# Designing a nanobody against a putative transcriptional regulator

The target is a putative transcriptional regulator from Alphaproteobacteria, or possibly one domain of it.

Target sequence: MSGMPLIAGCLIGGICGLRSSMGDIQNRLGRNVARLRKAAGMSQETFADHVPIARSYISDIERGARNPTIEVVERLAKALGVNAGTLLD

Starting nanobody, numbered sequentially along the chain: QVQLQESGGGLVQAGGSLRLSCAASGSDYKFIRMGWYRQAPGKQRELVAHSLFSGGTNYADSVKGRFTISRDNAKNTVYLQMNSLKPEDTAVYYCNAIAVGGGLRIYDYWGQGTQVTVSS

Modelled complex:
Amino acid sequence: MSGMPLIAGCLIGGICGLRSSMGDIQNRLGRNVARLRKAAGMSQETFADHVPIARSYISDIERGARNPTIEVVERLAKALGVNAGTLLD
Amino acid sequence: QVQLQESGGGLVQAGGSLRLSCAASGSDYKFIRMGWYRQAPGKQRELVAHSLFSGGTNYADSVKGRFTISRDNAKNTVYLQMNSLKPEDTAVYYCNAIAVGGGLRIYDYWGQGTQVTVSS
Repeated sequence: MSGMPLIAGCLIGGICGLRSSMGDIQNRLGRNVARLRKAAGMSQETFADHVPIARSYISDIERGARNPTIEVVERLAKALGVNAGTLLD
Repeated sequence: QVQLQESGGGLVQAGGSLRLSCAASGSDYKFIRMGWYRQAPGKQRELVAHSLFSGGTNYADSVKGRFTISRDNAKNTVYLQMNSLKPEDTAVYYCNAIAVGGGLRIYDYWGQGTQVTVSS
């Protein structure tokens, strides 16, 4: 028999809230950054130049693969013309 | 709610200049982008230029070096300085503004347009 996860969305060990919150916030940041960048009509390359930051770092953030510092989130927000909290909503 | 009012269009001789203005009213939101599009008869509407709240600008290749976009964020107003005008610049010019509201809703606002006619 195997270590099947418990039902009801709880990851093994009952740390569901913490795990979900961490993964969810990185994905939410990525979707919000991509959504606003596209709404402003910018490619990833153009946006990276405006932040400024490496294009590969933007790509990683948008796909939820990076946990950027609060400072980086603030720089992204300024480049997009929104508050940093808006990016984490 | 938000209304965009264009001004400054008209008839001008080739080689001349015009300055378009577009003021946004009815909101105190920051507009993450303001810009200009144009549509000539029988053609699709095309980008002319945008200006980002953060200061970045982008231009269509056909207008680079001749047109300059600027904005006054305190007045929620965007300007398009059009120099060295050519007959092919003849079109209706539309102001566009993008705002972000609560819940990251994207609001895309358009003006009614102002006619620019360049005679040879």

All structures and binding outcomes here are computed predictions, and none has been measured in an experiment.

## 1. G56A

Would the G56A variant be preferred over the starting nanobody, our first reference? No, neither is predicted to bind better. The substitution adds a methyl group in CDR2, but neither design has a reliable placement on the target, so we have no contacts to compare. G56 stays.

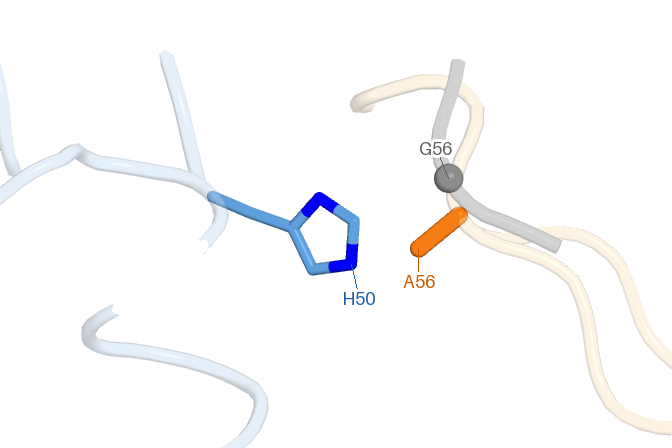
G56A near target H50, with the old side chain in gray, the new one in orange and target residues in blue. These views use one predicted model apiece and draw its polar contacts as dashes; the discussion ignores those that don't recur across predictions.

## 2. L52Q/I98L/I106T

Suppose we claim that L52Q/I98L/I106T is a better binder than the reference. Do you agree? The prediction disagrees: they are about equal. Greasy side chains turn polar at 52 in CDR2 and 106 in CDR3, while 98 changes its branching. The placement remains uncertain, and none of these substitutions is kept.

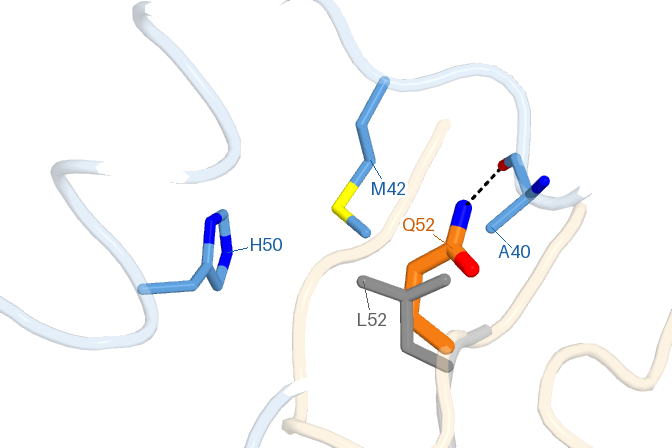
L52Q with target A40, M42 and H50.

## 3. R105G

Does R105G make the nanobody a weaker binder? No, predicted binding is essentially unchanged. CDR3 loses a positive charge and gains flexibility, yet still no dependable complex emerges. We keep R105.

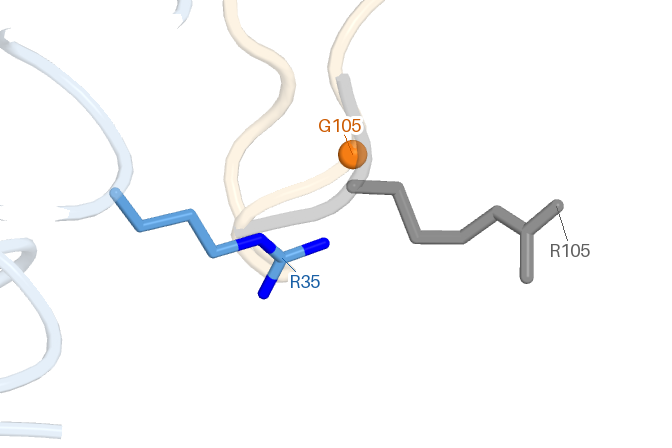
R105G with target R35.

## 4. I32N

Would the I32N variant be preferred for engaging the target? No, the reference is predicted to bind better. An amide replaces a hydrophobic side chain in CDR1. Lost nonpolar surface may matter, but with neither design convincingly docked, contacts cannot confirm that. The binder keeps I32.

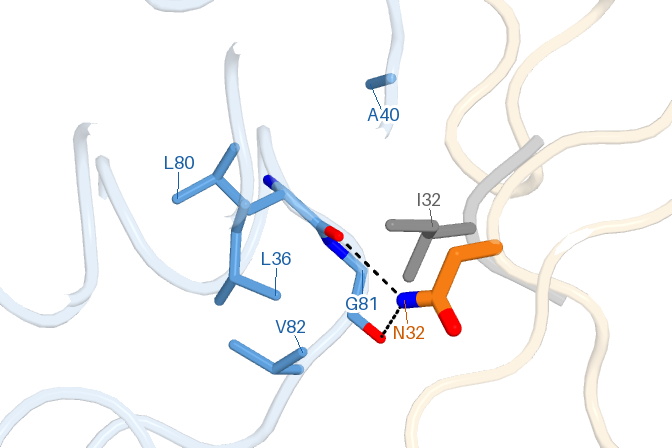
Binder I32N with target L36, A40, L80, G81 and V82.

## 5. L104W

Take the claim that L104W improves on the reference. Does it hold? No, the variant is predicted to bind worse. Tryptophan's rigid double ring may be harder to accommodate than leucine at this CDR3 position, although we again lack a trustworthy complex to check. L104 stays.

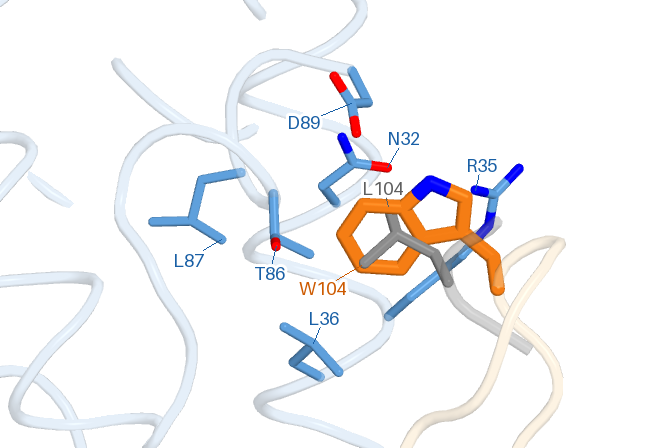
L104W with target N32, R35, L36, T86, L87 and D89.

## 6. K30N/S54A/G103S

Does K30N/S54A/G103S weaken binding? No, it is predicted to strengthen it, and this variant becomes the reference.

The nanobody now has a credible placement. Its N30, in CDR1, hydrogen-bonds to the backbone of target G81, and its A54, in CDR2, rests against target A79. S103, in CDR3, makes no lasting contact. A short amide suits exposed loop backbone, and a methyl suits a small nonpolar neighbor, but the substitutions arrive together, so we cannot credit any one.

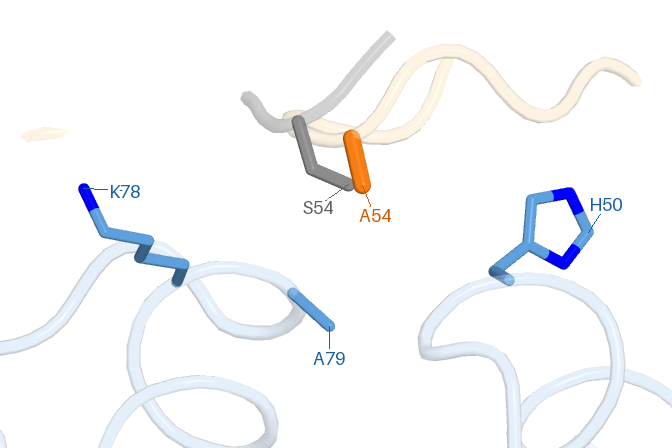
S54A with target H50, K78 and A79.

## 7. I32V/R33I/A54G

Would you choose I32V/R33I/A54G over the new reference? The prediction favors neither, so the reference stands.

In CDR1, binder I32 lies against target A39 and A40, whereas V32 meets L80. Binder I33 covers both alanines but gives up R33's hydrogen bond to the A40 backbone. G54 exchanges a nonpolar contact with target A79 for a hydrogen bond between backbones.

Elsewhere, binder H50 and N58 gain hydrogen bonds to the backbones of target A40 and G41, respectively, and the binder's T57 backbone bonds to the target's own H50. Meanwhile, binder V100 leaves target L36 and binder I106 leaves A39. The gains and losses plausibly cancel.

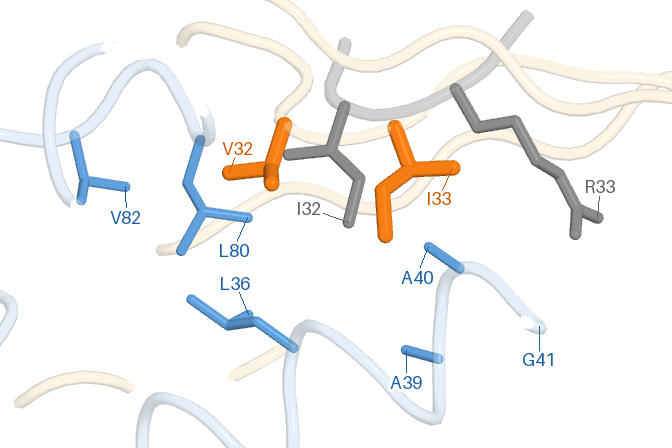
I32V/R33I with target L36, A39, A40, G41, L80 and V82.

## 8. G56A

Someone claims that G56A makes the present reference a better binder. Agree or disagree? Disagree: predicted binding is about equal. Binder G56 only grazes target H50, while alanine's methyl sits against it. That small added contact brings no evident benefit, and G56 stays.

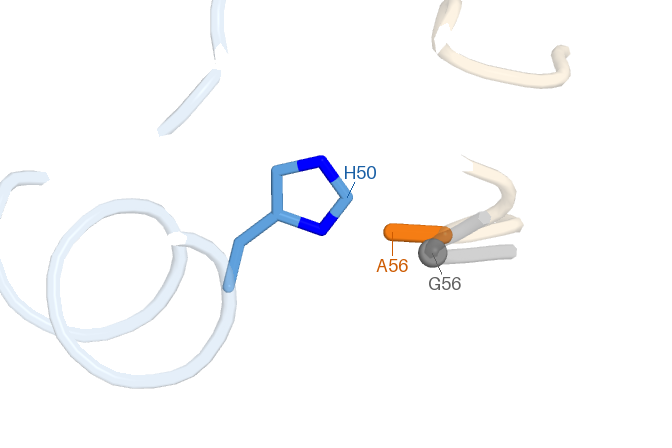
G56A with target H50.

## 9. F53Y

Does F53Y give a weaker binder? No, the prediction hardly moves. Either ring at this CDR2 position lies against target G81, where the absence of a side chain lets it approach the backbone. Tyrosine's hydroxyl adds no evident interaction, and F53 remains in the reference.

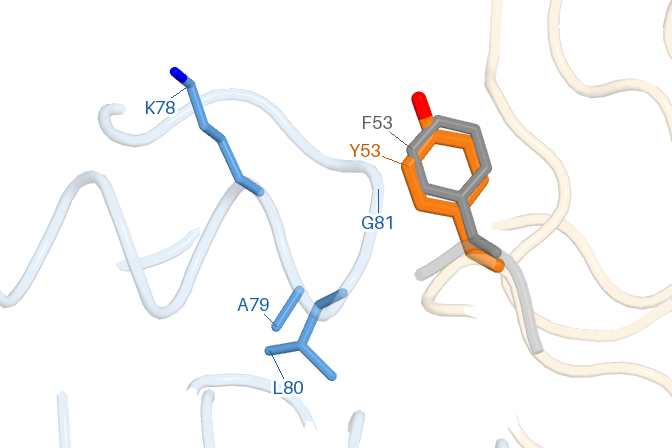
F53Y with target K78, A79, L80 and G81.

## 10. L104Y

Would the L104Y variant be the preferred partner for the target? No, the reference is predicted to bind far better.

Binder L104 nestles against target N32, L36 and T86, and its backbone hydrogen-bonds to target R35. With tyrosine, the complex can no longer be placed reliably. Since tryptophan also fared worse here, we can infer that the site suits a compact aliphatic side chain better than a large ring. L104 stays.

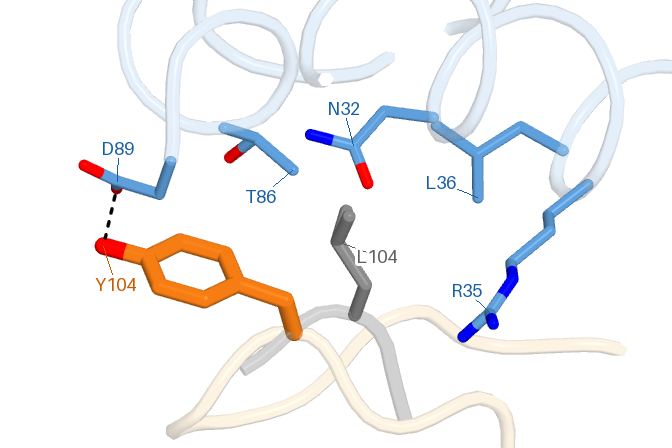
L104Y with target N32, R35, L36, T86 and D89.

## 11. L52W/L104W/I106D

Consider the claim that L52W/L104W/I106D beats the reference. Is it true? No, the variant is predicted to bind worse, and it is set aside.

In the reference, binder L52 touches target M42, L104 occupies its site beside target L36, and I106 touches target A39. The variant has no dependable placement. Bulky rings could crowd the interface, and aspartate is a poor partner for alanine. L104W was already unfavorable alone, but we cannot apportion the blame here.

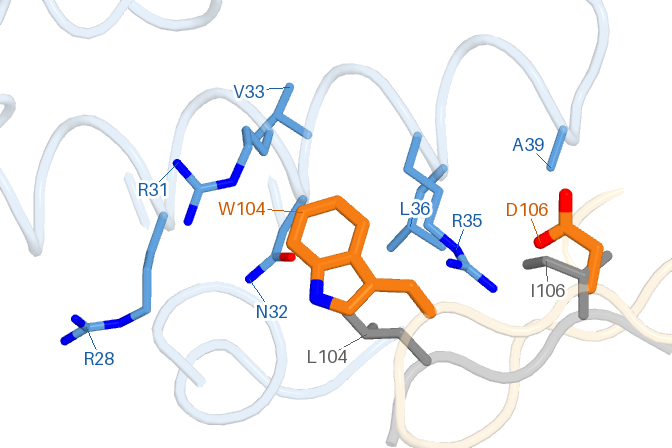
L104W/I106D, with the variant laid onto the earlier design's pose, beside target R28, R31, N32, V33, R35, L36 and A39.

## 12. R33A/H50V/F53Y

Does R33A/H50V/F53Y make this a weaker binder? No, a stronger one by prediction, and it becomes the reference.

Binder A33 keeps the contact with target A40, though not arginine's hydrogen bond. Binder H50, in CDR2, had no consistent partner, whereas V50 sits against target G41. Y53 loses the contact that F53 made with target G81.

The nanobody also repositions. Its N58 now hydrogen-bonds to the target's G41 backbone and to T46, against which it also rests. Its N30 loses the bond to G81, and its I32 leaves A39 and A40. Smaller side chains at 33 and 50 may allow a closer fit where the target's helix turns into a loop. F53Y alone was neutral earlier, but neither of the other substitutions is tested alone.

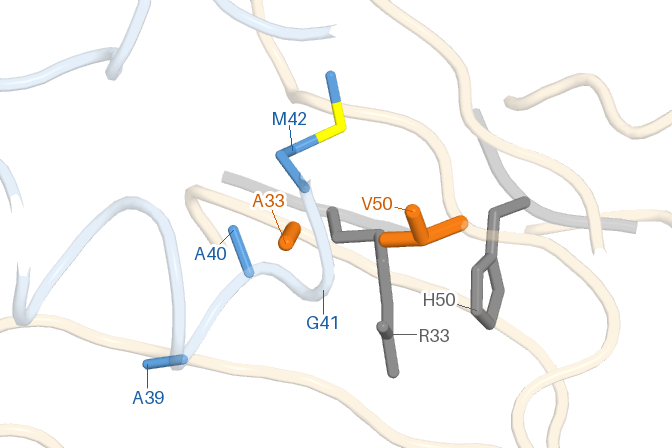
Binder R33A/H50V with target A39, A40, G41 and M42.

## 13. L52S

Would the L52S variant be preferred over this reference? Yes, it is predicted to bind better, and we carry it forward as the reference.

Binder L52 touches target M42 and H50, while serine touches only M42. Yet in CDR1, N30 regains its hydrogen bond to the target's G81 backbone, and I32 returns to A39 and A40. In exchange, binder N58 lets go of target T46, and binder I98 loosens its contact with A39. Leucine may have been propping CDR1 away from the target, so a smaller side chain could improve the fit beyond its own position.

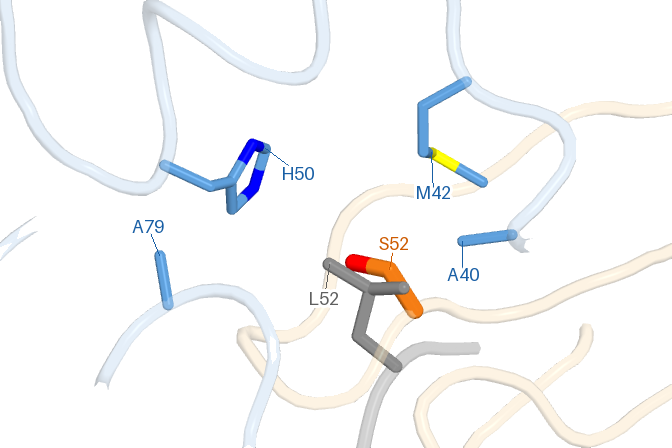
L52S with target A40, M42, H50 and A79.

## 14. S52L/G56K/I106Y

Now the claim is that S52L/G56K/I106Y binds better than the reference. Do you agree? The prediction says it binds far worse, so none of it is kept.

In the reference, binder S52 meets target M42, G56 skims M42, T46 and H50, and I106 lies along target R35 and L36. The variant loses any reliable placement. Every substitution adds bulk, which suggests crowding. Restoring leucine reverses a predicted gain, but the individual shares are unknown.

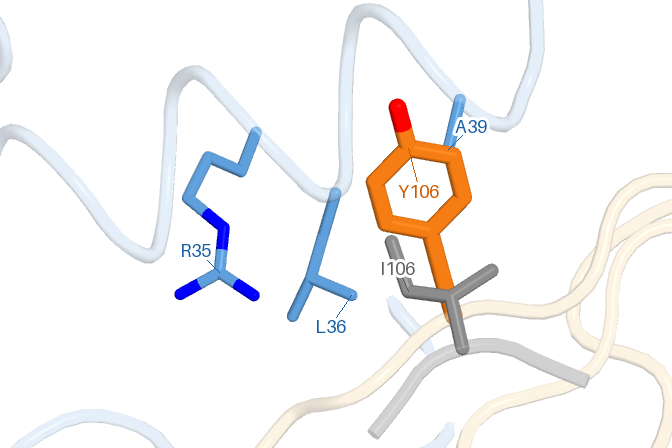
I106Y with target R35, L36 and A39.

## 15. A33K

Does A33K weaken the binder? Yes, and the predicted loss is large, so A33 stays.

Lysine still touches target A40, but binder N58 loses its hydrogen bond to the target's G41 backbone. Earlier designs accommodated arginine and isoleucine at 33, so neither size nor charge is forbidden outright. More likely, the present fit around A40 and G41 leaves little room for a long, charged side chain.

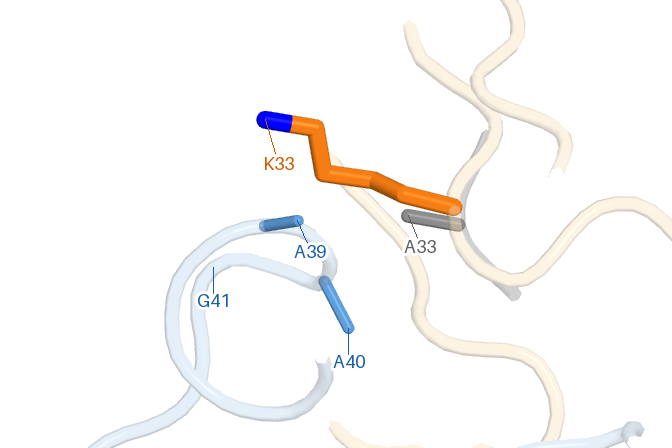
A33K with target A39, A40 and G41.

## 16. V100Y

Would the V100Y variant be preferred for engaging the target? No, predicted binding is far better for the reference, which keeps V100.

This CDR3 valine sits against the target's hydrophobic L36 and V82. Tyrosine retains both and reaches T86, while binder I106 picks up target A39. However, binder L104 loses target N32 and L36, and binder I32 loses A40. The ring appears to win its extra contact by displacing well-seated neighbors.

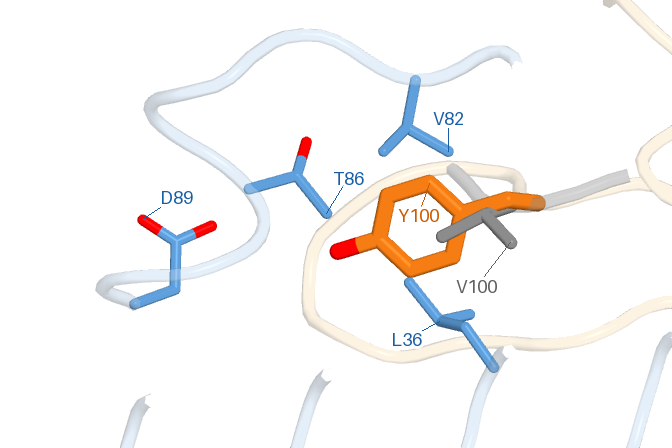
V100Y with target L36, V82, T86 and D89.

## 17. G56A

What of the claim that G56A improves the reference as it now stands? It fails: the variant is predicted to bind worse, and G56 stays.

Glycine only brushes target M42, T46 and H50. Alanine makes firmer contact with M42 and H50, but binder N58 loses its hydrogen bond to the G41 backbone. The same substitution was neutral in earlier designs, which suggests that CDR2 now sits too close to take an extra methyl without moving.

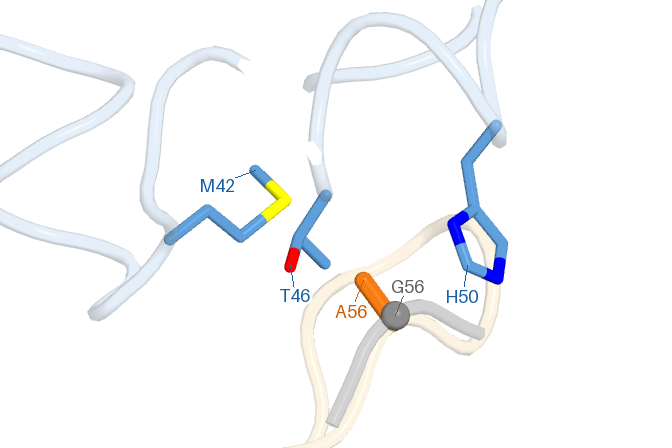
G56A with target M42, T46 and H50.

## 18. I98V

Does I98V make this a weaker binder? No, predicted binding is about the same. Both isoleucine and valine make only glancing contact with target A39 from this CDR3 position. Binder I106 moves from target R35 and L36 to A39, apparently an even trade. The reference keeps I98.

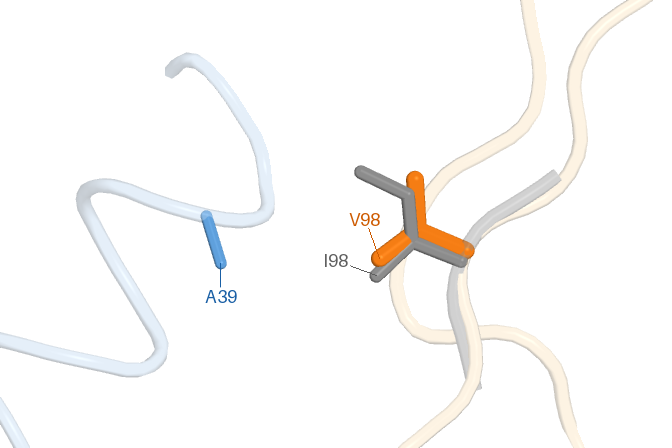
I98V with target A39.

## What the target asks of a binder

The best design is variant 13, carrying K30N/R33A/H50V/L52S/F53Y/S54A/G103S. It is predicted to bind far better than the starting nanobody, with moderate confidence in the modelled interface.

Final sequence: QVQLQESGGGLVQAGGSLRLSCAASGSDYNFIAMGWYRQAPGKQRELVAVSSYAGGTNYADSVKGRFTISRDNAKNTVYLQMNSLKPEDTAVYYCNAIAVGGSLRIYDYWGQGTQVTVSS

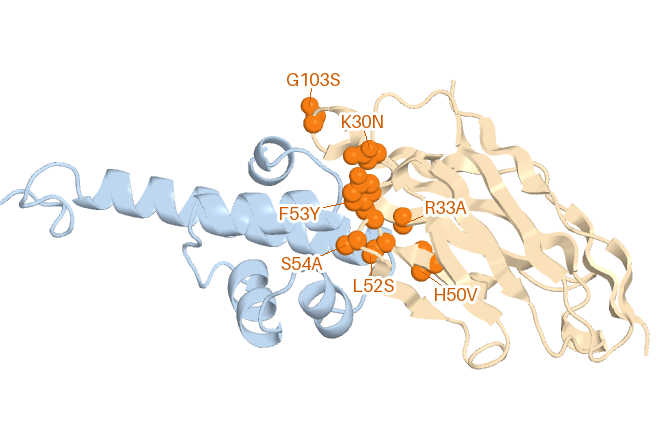
The final complex, with the target in pale blue, the binder in pale orange and side chains that differ from the start as orange spheres.

The predictions favor compact hydrophobic side chains along the target helix running from N32 to A40. Binder I32 covers L36, A39 and A40, V100 bridges L36 and V82, and I106 lies along R35 and L36. Binder L104 fits among N32, L36 and T86 while its backbone bonds to R35.

Around target A40, G41 and M42, they favor small residues: binder A33, V50 and S52, with glycine at 56. Exposed target backbone supplies the hydrogen-bond partners, G81 for binder N30, G41 for N58 and A79 for the backbone of A54. Binder Y53 rests on target L80 and G81, though tyrosine showed no advantage over phenylalanine when tested alone.

The predictions argue against large aromatic rings at binder positions 100 and 104 and asparagine at 32 and, in the final fit, against lysine at 33, leucine at 52 and even alanine at 56. They favor a close overall fit over added bulk that gains a local contact while dislodging others.